# A nanobody's interface with a Pedobacter DUF4142 protein

The target is a DUF4142 domain-containing protein from an unclassified Pedobacter.

Target sequence: MITSENFYDMTVPEHNYQQLLNEELFKINADPRFPILAKKRVEFSKKYILELNTLLGISGPASSIAISDENHERLVELKKLTGDSFKKELVRLTVESDQQFVGFHVNAISSEGAKDLALREWARQKLPMLTENLSEIQTLH

Starting nanobody, numbered sequentially along the chain: EVQLVESGGGLVQAGGSLRLSCVASGITSDLDHMAWYRQPPGNERDWVATIYGNVLVYADSVKGRFTVSRDNAKNTLYLQMNSLEPEDTATYYCWDIDTDIWGQGTLVTVSS

Predicted starting complex, target first:
């Protein structure tokens, strides 16, 4: 079973990575679908972390938690790209992160998942929008 | 009552393929929110894949090799497993996310 601390340590680095990806999505001005989806994702993300910190009684800024070394390298490589290559890679990375994030929550809500039942139920409530966000970003080509 | 029954497990050589089935009864939805898990011998259950509406998500260890599909007319969820490795040896379970119901599992053994 997963402790609340393990869940936080697993999800918040990925959440912070997604915030960085969402900032880049918002800047894609040539296709209005990008900033529209980015805005929706950012609004969800702000509520998500506020609710999680409140649920777990954490008062420190989540933004101070480092992203994984692997995700940092992905951002470095992304920043070397321009134009359509940048856009395609950004979408790919966003899809990949969303897929992993959905997996974290599916695993947490199972009967062998999170030990804290309030966290388990909260994660269950987040899953519909997490999957909707993934579905929507997958439509961008 | 919701009941899930997995089948299709067996012994297969590395590099081979198997298709697992999960037949559902008593479910009012069209297998809309389902997942596959596996339990390697002596270990905890590991997430394999999820179907959630039109969204398919896979664990990194199975991406590109495993495919989830469903046949709503037969109330059946499938896991197509290709390019099997000895590390894929496990009891495979389907799980209904909404009802928190698990199947009994089907054993897959991948020999080297």
């Amino acid at each position: 079973m997963i402790t609340s601390e393990n869940f936080y340590d697993m999800t918040v680095p990925e959440h912070n990575y997604q915030q960085l990806l969402n900032e880049e999505l918002f800047k894609i001005n040539a296709d209005p679908r990008f900033p529209i989806l980015a805005k929706k994702r950012v609004e969800f993300s702000k509520k998500y972390i506020l609710e999680l910190n409140t649920l777990l009684g954490i008062s420190g800024p989540a933004s101070s938690i480092a992203i994984s070394d692997e995700n940092h390298e992905r951002l470095v490589e992304l920043k070397k790209l321009t134009g359509d290559s940048f856009k395609k890679e950004l979408v790919r990375l966003t899809v990949e992160s969303d897929q992993q994030f959905v997996g974290f929550h599916v695993n947490a809500i199972s009967s062998e998942g999170a030990k804290d039942l309030a966290l388990r139920e909260w994660a269950r409530q987040k899953l519909p929008m997490l999957t909707e966000n993934l579905s929507e970003i997958q439509t961008l080509h | 009552e919701v009941q899930l029954v997995e089948s299709g497990g067996g012994l297969v050589q590395a590099g081979g393929s198997l298709r697992l089935s999960c037949v559902a009864s008593g479910i009012t939805s069209d297998l809309d929110h389902m997942a596959w898990y596996r339990q390697p011998p002596g270990n905890e259950r590991d997430w394999v894949a999820t179907i959630y509406g039109n969204v398919l998500v896979y664990a990194d260890s199975v991406k590109g090799r495993f495919t989830v599909s469903r046949d709503n007319a037969k109330n059946t969820l499938y896991l197509q497993m290709n390019s099997l490795e000895p590390e894929d040896t496990a009891t495979y379970y389907c799980w209904d996310i909404d009802t928190d119901i698990w199947g009994q599992g089907t054993l897959v053994t991948v020999s080297s």

All structures and binding outcomes here are computed predictions, not experimental measurements.

## CDR2 and CDR3 against the target's helices and loop

The first trial, Y52G, is predicted to weaken binding. In the parent, the best design so far, Tyr52 of CDR2 lies against the target's helical residues Leu127, Pro128 and Thr131. Glycine has no side chain to cover that largely nonpolar patch, which probably explains why the variant has no reliable pose.

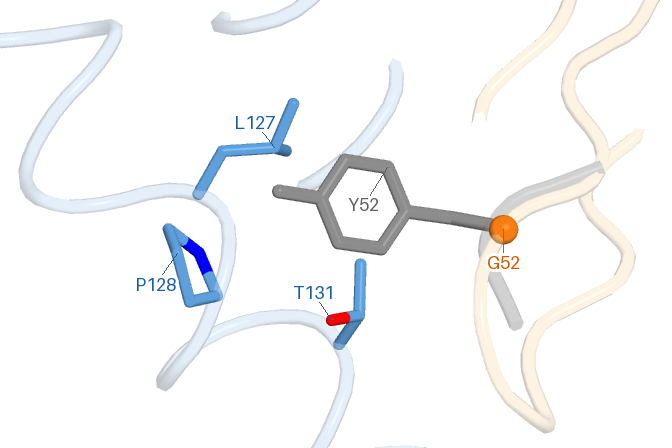
Y52G laid onto the parent's pose, with the old side chain gray, the new residue orange, and target Leu127, Pro128 and Thr131 blue. Only one of the repeated predictions is pictured each time, with dashes for its possible hydrogen bonds; only those that persist from model to model count as bonds in the text.

With D100T, predicted affinity is about unchanged. Asp100 in CDR3 only grazes target Ser111, and threonine makes no lasting contact. New framework contacts with target Val106 and Glu112 bring no clear benefit, so the parent stays.

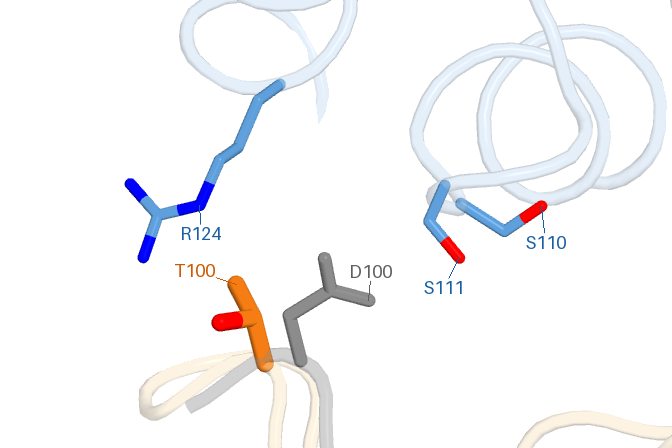
D100T beside target Ser110, Ser111 and Arg124.

V55L is predicted to diminish binding. Val55 in CDR2 fits against target Thr131, Leu134 and Ser135, whereas the leucine variant cannot be placed with confidence. Both side chains are hydrophobic, so leucine's extra length or different branching is the likely problem.

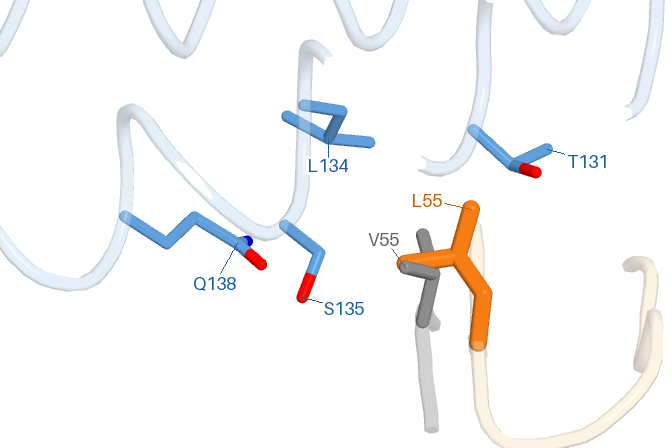
V55L beside target Thr131, Leu134, Ser135 and Gln138.

The variant combining Y52S and W95F is expected to be a weaker binder. It loses the ring at position 52 and shrinks CDR3's Trp95, which rests on target Ile109 and Ser110. No convincing pose emerges, and either mutation could be responsible.

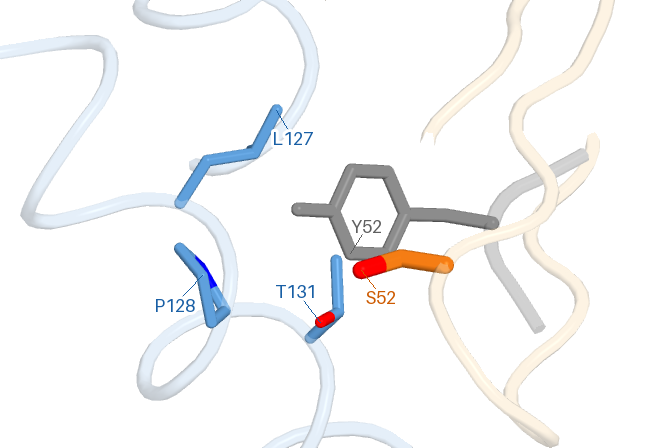
Y52S beside target Leu127, Pro128 and Thr131.

Pairing L56S with W95S leaves predicted affinity about the same, and neither is kept. CDR2 position 56 skims target Gln99 before and after. Ser95 gives up tryptophan's contacts and binder Trp102 loses its hydrogen bond to target Ser111, but binder Ile97 now meets target Ile109, perhaps compensating.

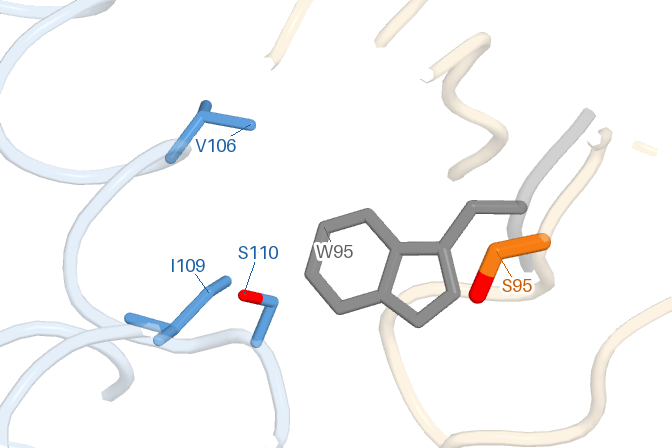
W95S beside target Val106, Ile109 and Ser110.

With Y52F and D100G, the modelled interface deteriorates, and the pose becomes uncertain. Phenylalanine keeps the ring that faces target Pro128 but lacks the hydroxyl, while glycine may loosen CDR3 near target Ser111. This trial cannot separate those effects.

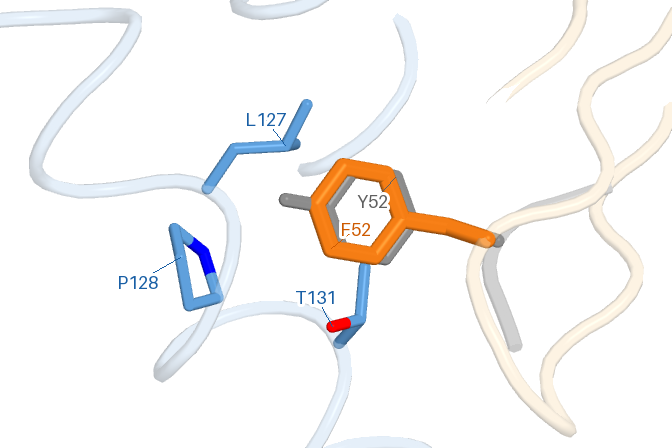
Y52F beside target Leu127, Pro128 and Thr131.

## The surface around target Val102 and Val106

T50D and V57Y together are predicted to weaken binding. In the parent's CDR2, Thr50 touches target Val106, and Val57 sits against target Gln99 and Val102. The variant has no dependable pose, plausibly because it puts a charge against a nonpolar side chain, a large ring into a small space, or both.

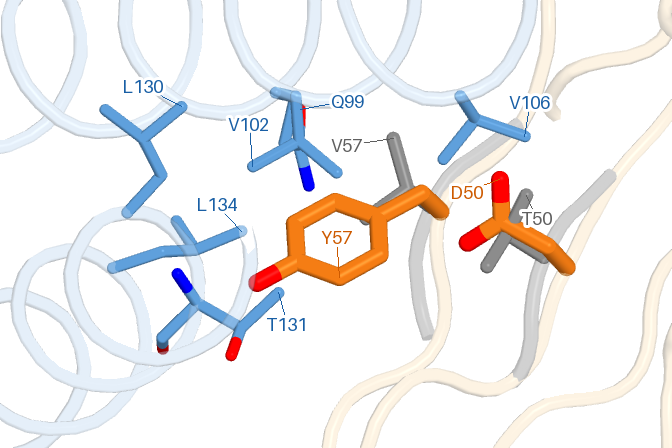
V57Y and T50D laid onto the parent's pose, near target Gln99, Val102, Val106 and Leu134.

Predicted affinity also decreases with V57I alone. Isoleucine adds just one carbon facing target Gln99 and Val102, yet the binder no longer docks confidently. This suggests little spare room at position 57.

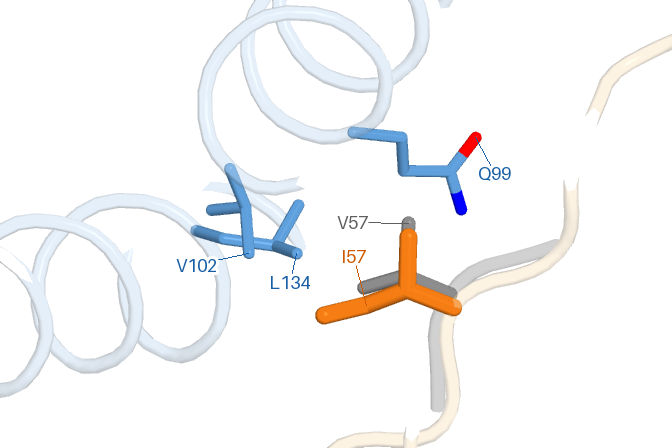
V57I beside target Gln99, Val102 and Leu134.

I97M is predicted to strengthen binding greatly, and this variant becomes the parent. The CDR3 residue keeps its backbone hydrogen bond to target Arg124 and now also reaches target Val106, probably because methionine is longer and more flexible than isoleucine. Other contacts adjust: binder Thr50 eases away from target Val106, while binder Val57 and Asp100 settle against target Leu134 and Ser111, respectively.

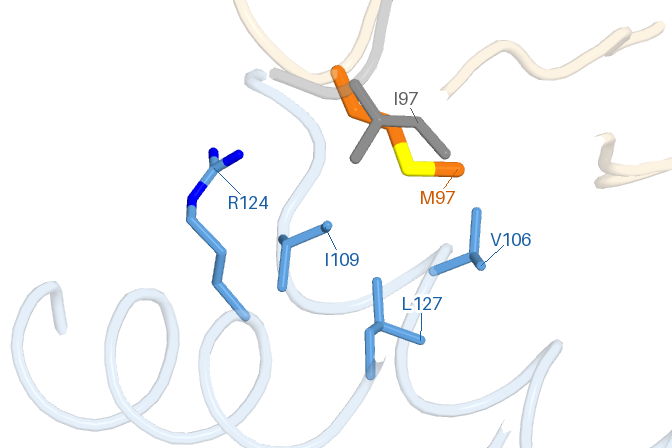
I97M beside target Val106, Ile109, Arg124 and Leu127.

## CDR1 and the margins of CDR2

With T28D and D30S, predicted affinity increases, and both mutations are carried forward. Neither CDR1 position has a stable target contact before or after, and framework Lys63 loses a hydrogen bond to target Gln99. The contacts do not explain the gain.

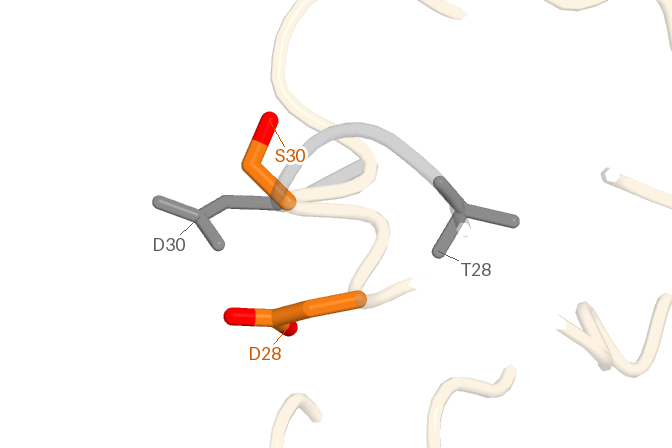
T28D and D30S, with the old binder laid onto the new pose and no target residue near enough to draw.

The combination of T50V and Y58F is predicted to diminish binding. Val50 engages target Val106 more fully than threonine does, but Phe58 lacks the backbone hydrogen bond that Tyr58 makes to target Gln99. Binder Trp47 and Val57 also lose hydrophobic contacts, and new framework hydrogen bonds to target Gln99 and Asn107 apparently cannot make up the difference.

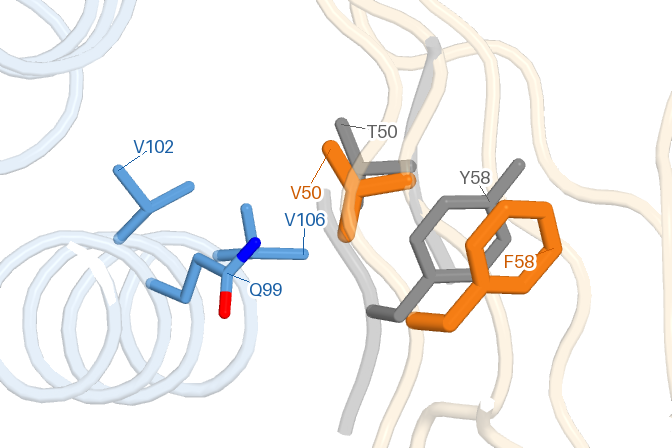
T50V and Y58F beside target Gln99, Val102 and Val106.

## The hydrophobic contacts of CDR2 and CDR3

W95E is predicted to weaken binding sharply. Glutamate replaces the ring lying on target Ile109 and Ser110, and no reliable pose remains. Since serine is tolerated here in an earlier double mutant, a charge beside nonpolar Ile109 is a likelier cause than loss of the ring alone.

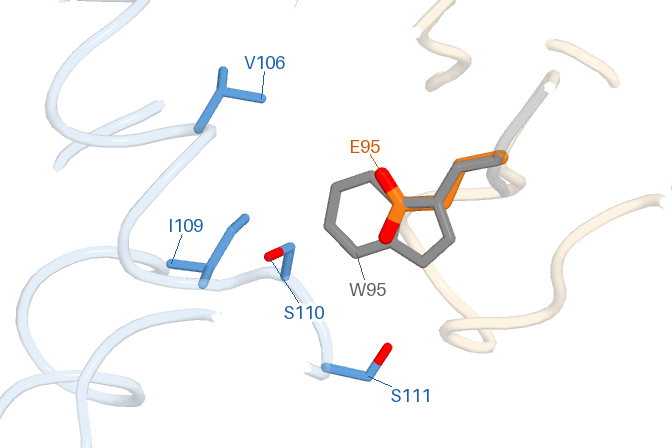
W95E laid onto the parent's pose, near target Val106, Ile109, Ser110 and Ser111.

Y52H with W95V is expected to give a much weaker binder. Histidine offers target Leu127 and Pro128 a smaller, more polar ring, and valine has less reach toward target Ile109. Either change could underlie the failure to dock convincingly.

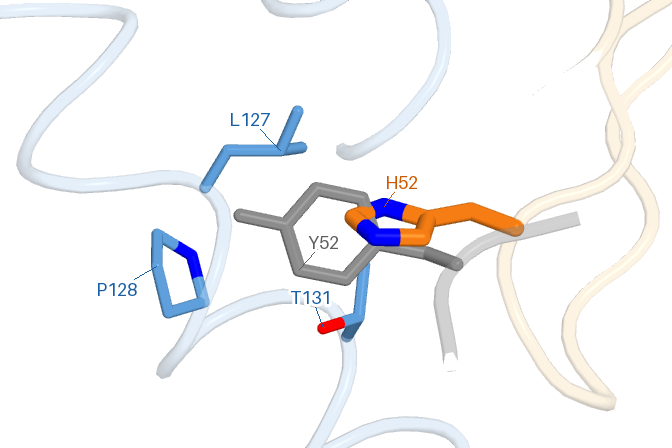
Y52H beside target Leu127, Pro128 and Thr131.

The modelled interface deteriorates severely with V55W and M97Y. Bulky rings replace the valine against target Thr131 and Leu134 and the methionine against target Val106. The pose becomes uncertain, possibly through crowding at one or both sites.

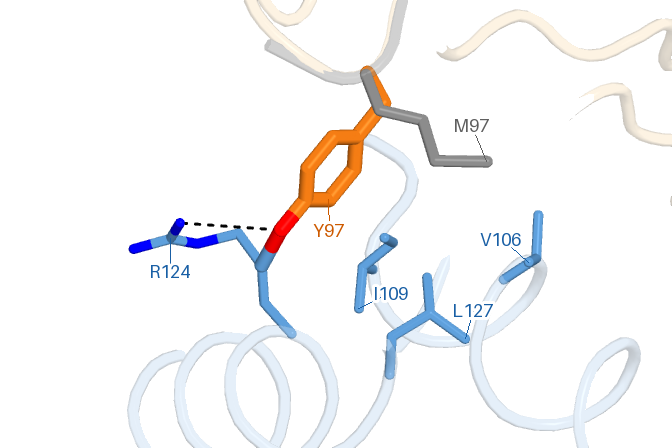
M97Y beside target Val106, Ile109, Arg124 and Leu127.

N54G and V57A are predicted to boost binding greatly, giving a new parent. Position 54 makes no persistent target contact either way, while Ala57 stays against target Gln99 and Val102 but leaves Leu134. Binder Val55 regains target Ser135, and binder Lys63 forms a salt bridge with target Glu96, though it also nears the like-charged target Arg92. Alanine may let CDR2 sit more comfortably, or glycine may ease its turn, so the credit belongs to the pair.

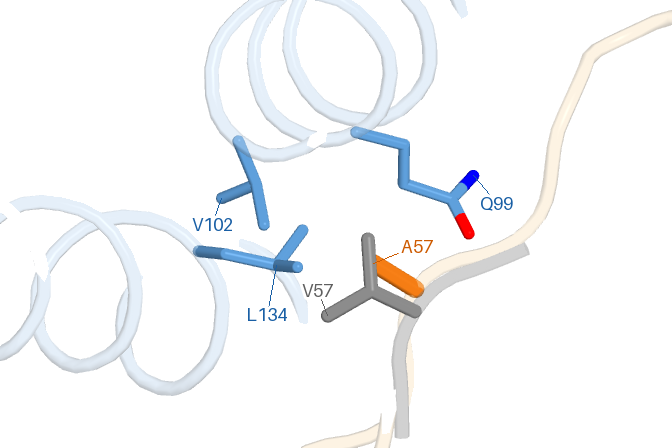
V57A beside target Gln99, Val102 and Leu134.

## The target's Ser111 loop and the interface rim

With Y52D and D100L, predicted affinity decreases steeply. In this parent, Asp100 hydrogen-bonds to both the backbone and side chain of target Ser111, which a leucine side chain cannot do. The variant adopts a different pose, with Asp52 at target Ser111 and Leu100 on target Val102. Each seems to find chemically suitable company at the expense of the original fit.

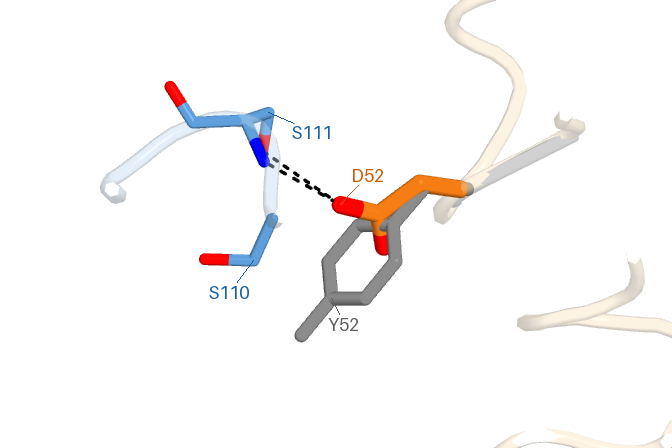
Y52D with the old binder laid onto the new pose, near target Ser110 and Ser111.

L56F plus D100E is predicted to diminish binding markedly. Position 56 still only brushes the target, while the longer Glu100 trades the hydrogen bonds with target Ser111 for a salt bridge with target Arg124. Binder Arg45 gains a salt bridge to target Glu112, but binder Trp95 leaves target Val106. The added charge pairs seem a poor substitute for the lost contacts, although Phe56 may also contribute.

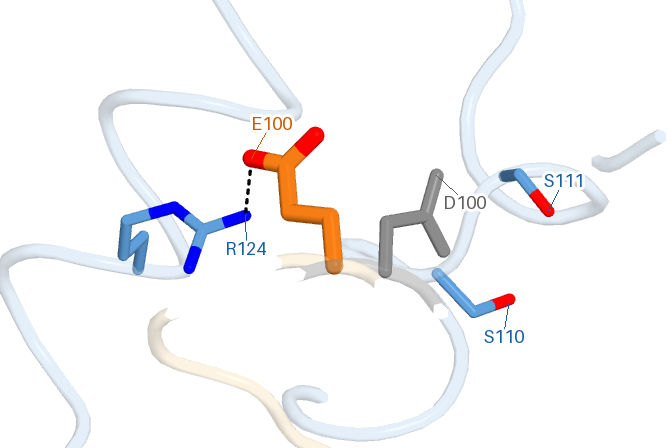
D100E beside target Ser110, Ser111 and Arg124.

The variant carrying A35G and L56R is expected to be a far weaker binder. Gly35 in CDR1 loses alanine's slight contact with target Val106, and Arg56 keeps only a glancing one with target Gln99. The pose shifts: binder Tyr37 and Trp47 come off target Val106, and binder Tyr52 off target Pro128. These losses probably outweigh new contacts with target Gly103, Phe104 and Asn107.

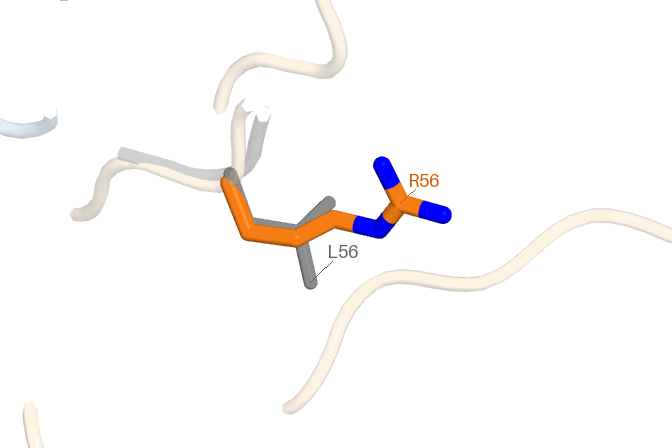
L56R with the old binder laid onto the new pose and no target residue near enough to draw.

## The whole interface

The best design carries T28D, D30S, N54G, V57A and I97M. It is predicted to bind far more strongly than the starting nanobody, and its interface is modelled with confidence.

Final sequence: EVQLVESGGGLVQAGGSLRLSCVASGIDSSLDHMAWYRQPPGNERDWVATIYGGVLAYADSVKGRFTVSRDNAKNTLYLQMNSLEPEDTATYYCWDMDTDIWGQGTLVTVSS

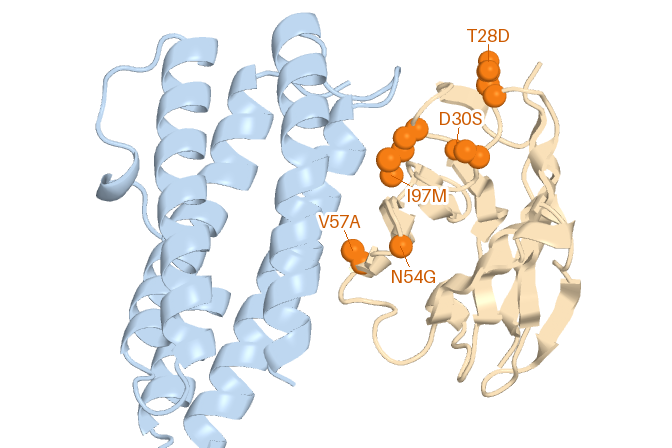
The final complex, with the target pale blue, the binder pale orange and side chains that differ from the start as orange spheres.

The predictions favor a binder that covers the target's exposed hydrophobic helical surface. Binder Tyr37, Trp47, Thr50, Trp95 and Met97 surround target Val106, with the last two extending to Ile109. Flexible, nonpolar methionine at 97 is the one gain traced to a single mutation. In CDR2, the predictions favor tyrosine at 52 over target Leu127, Pro128 and Thr131, compact valine at 55, and a small residue at 57, with alanine there accompanied by Gly54.

At the rim, the favored design uses short, acidic Asp100 to hydrogen-bond with target Ser111, and Lys63 to pair with target Glu96. The backbones of binder Tyr58 and Met97 hydrogen-bond to target Gln99 and Arg124. Asp28 and Ser30 are favored as a pair without steady target contact.

The predictions argue against replacing Tyr52, enlarging positions 55 or 57, or placing a negative charge at 95. They also caution against counting on added salt bridges or hydrogen bonds when hydrophobic contacts around target Val106 are lost in exchange.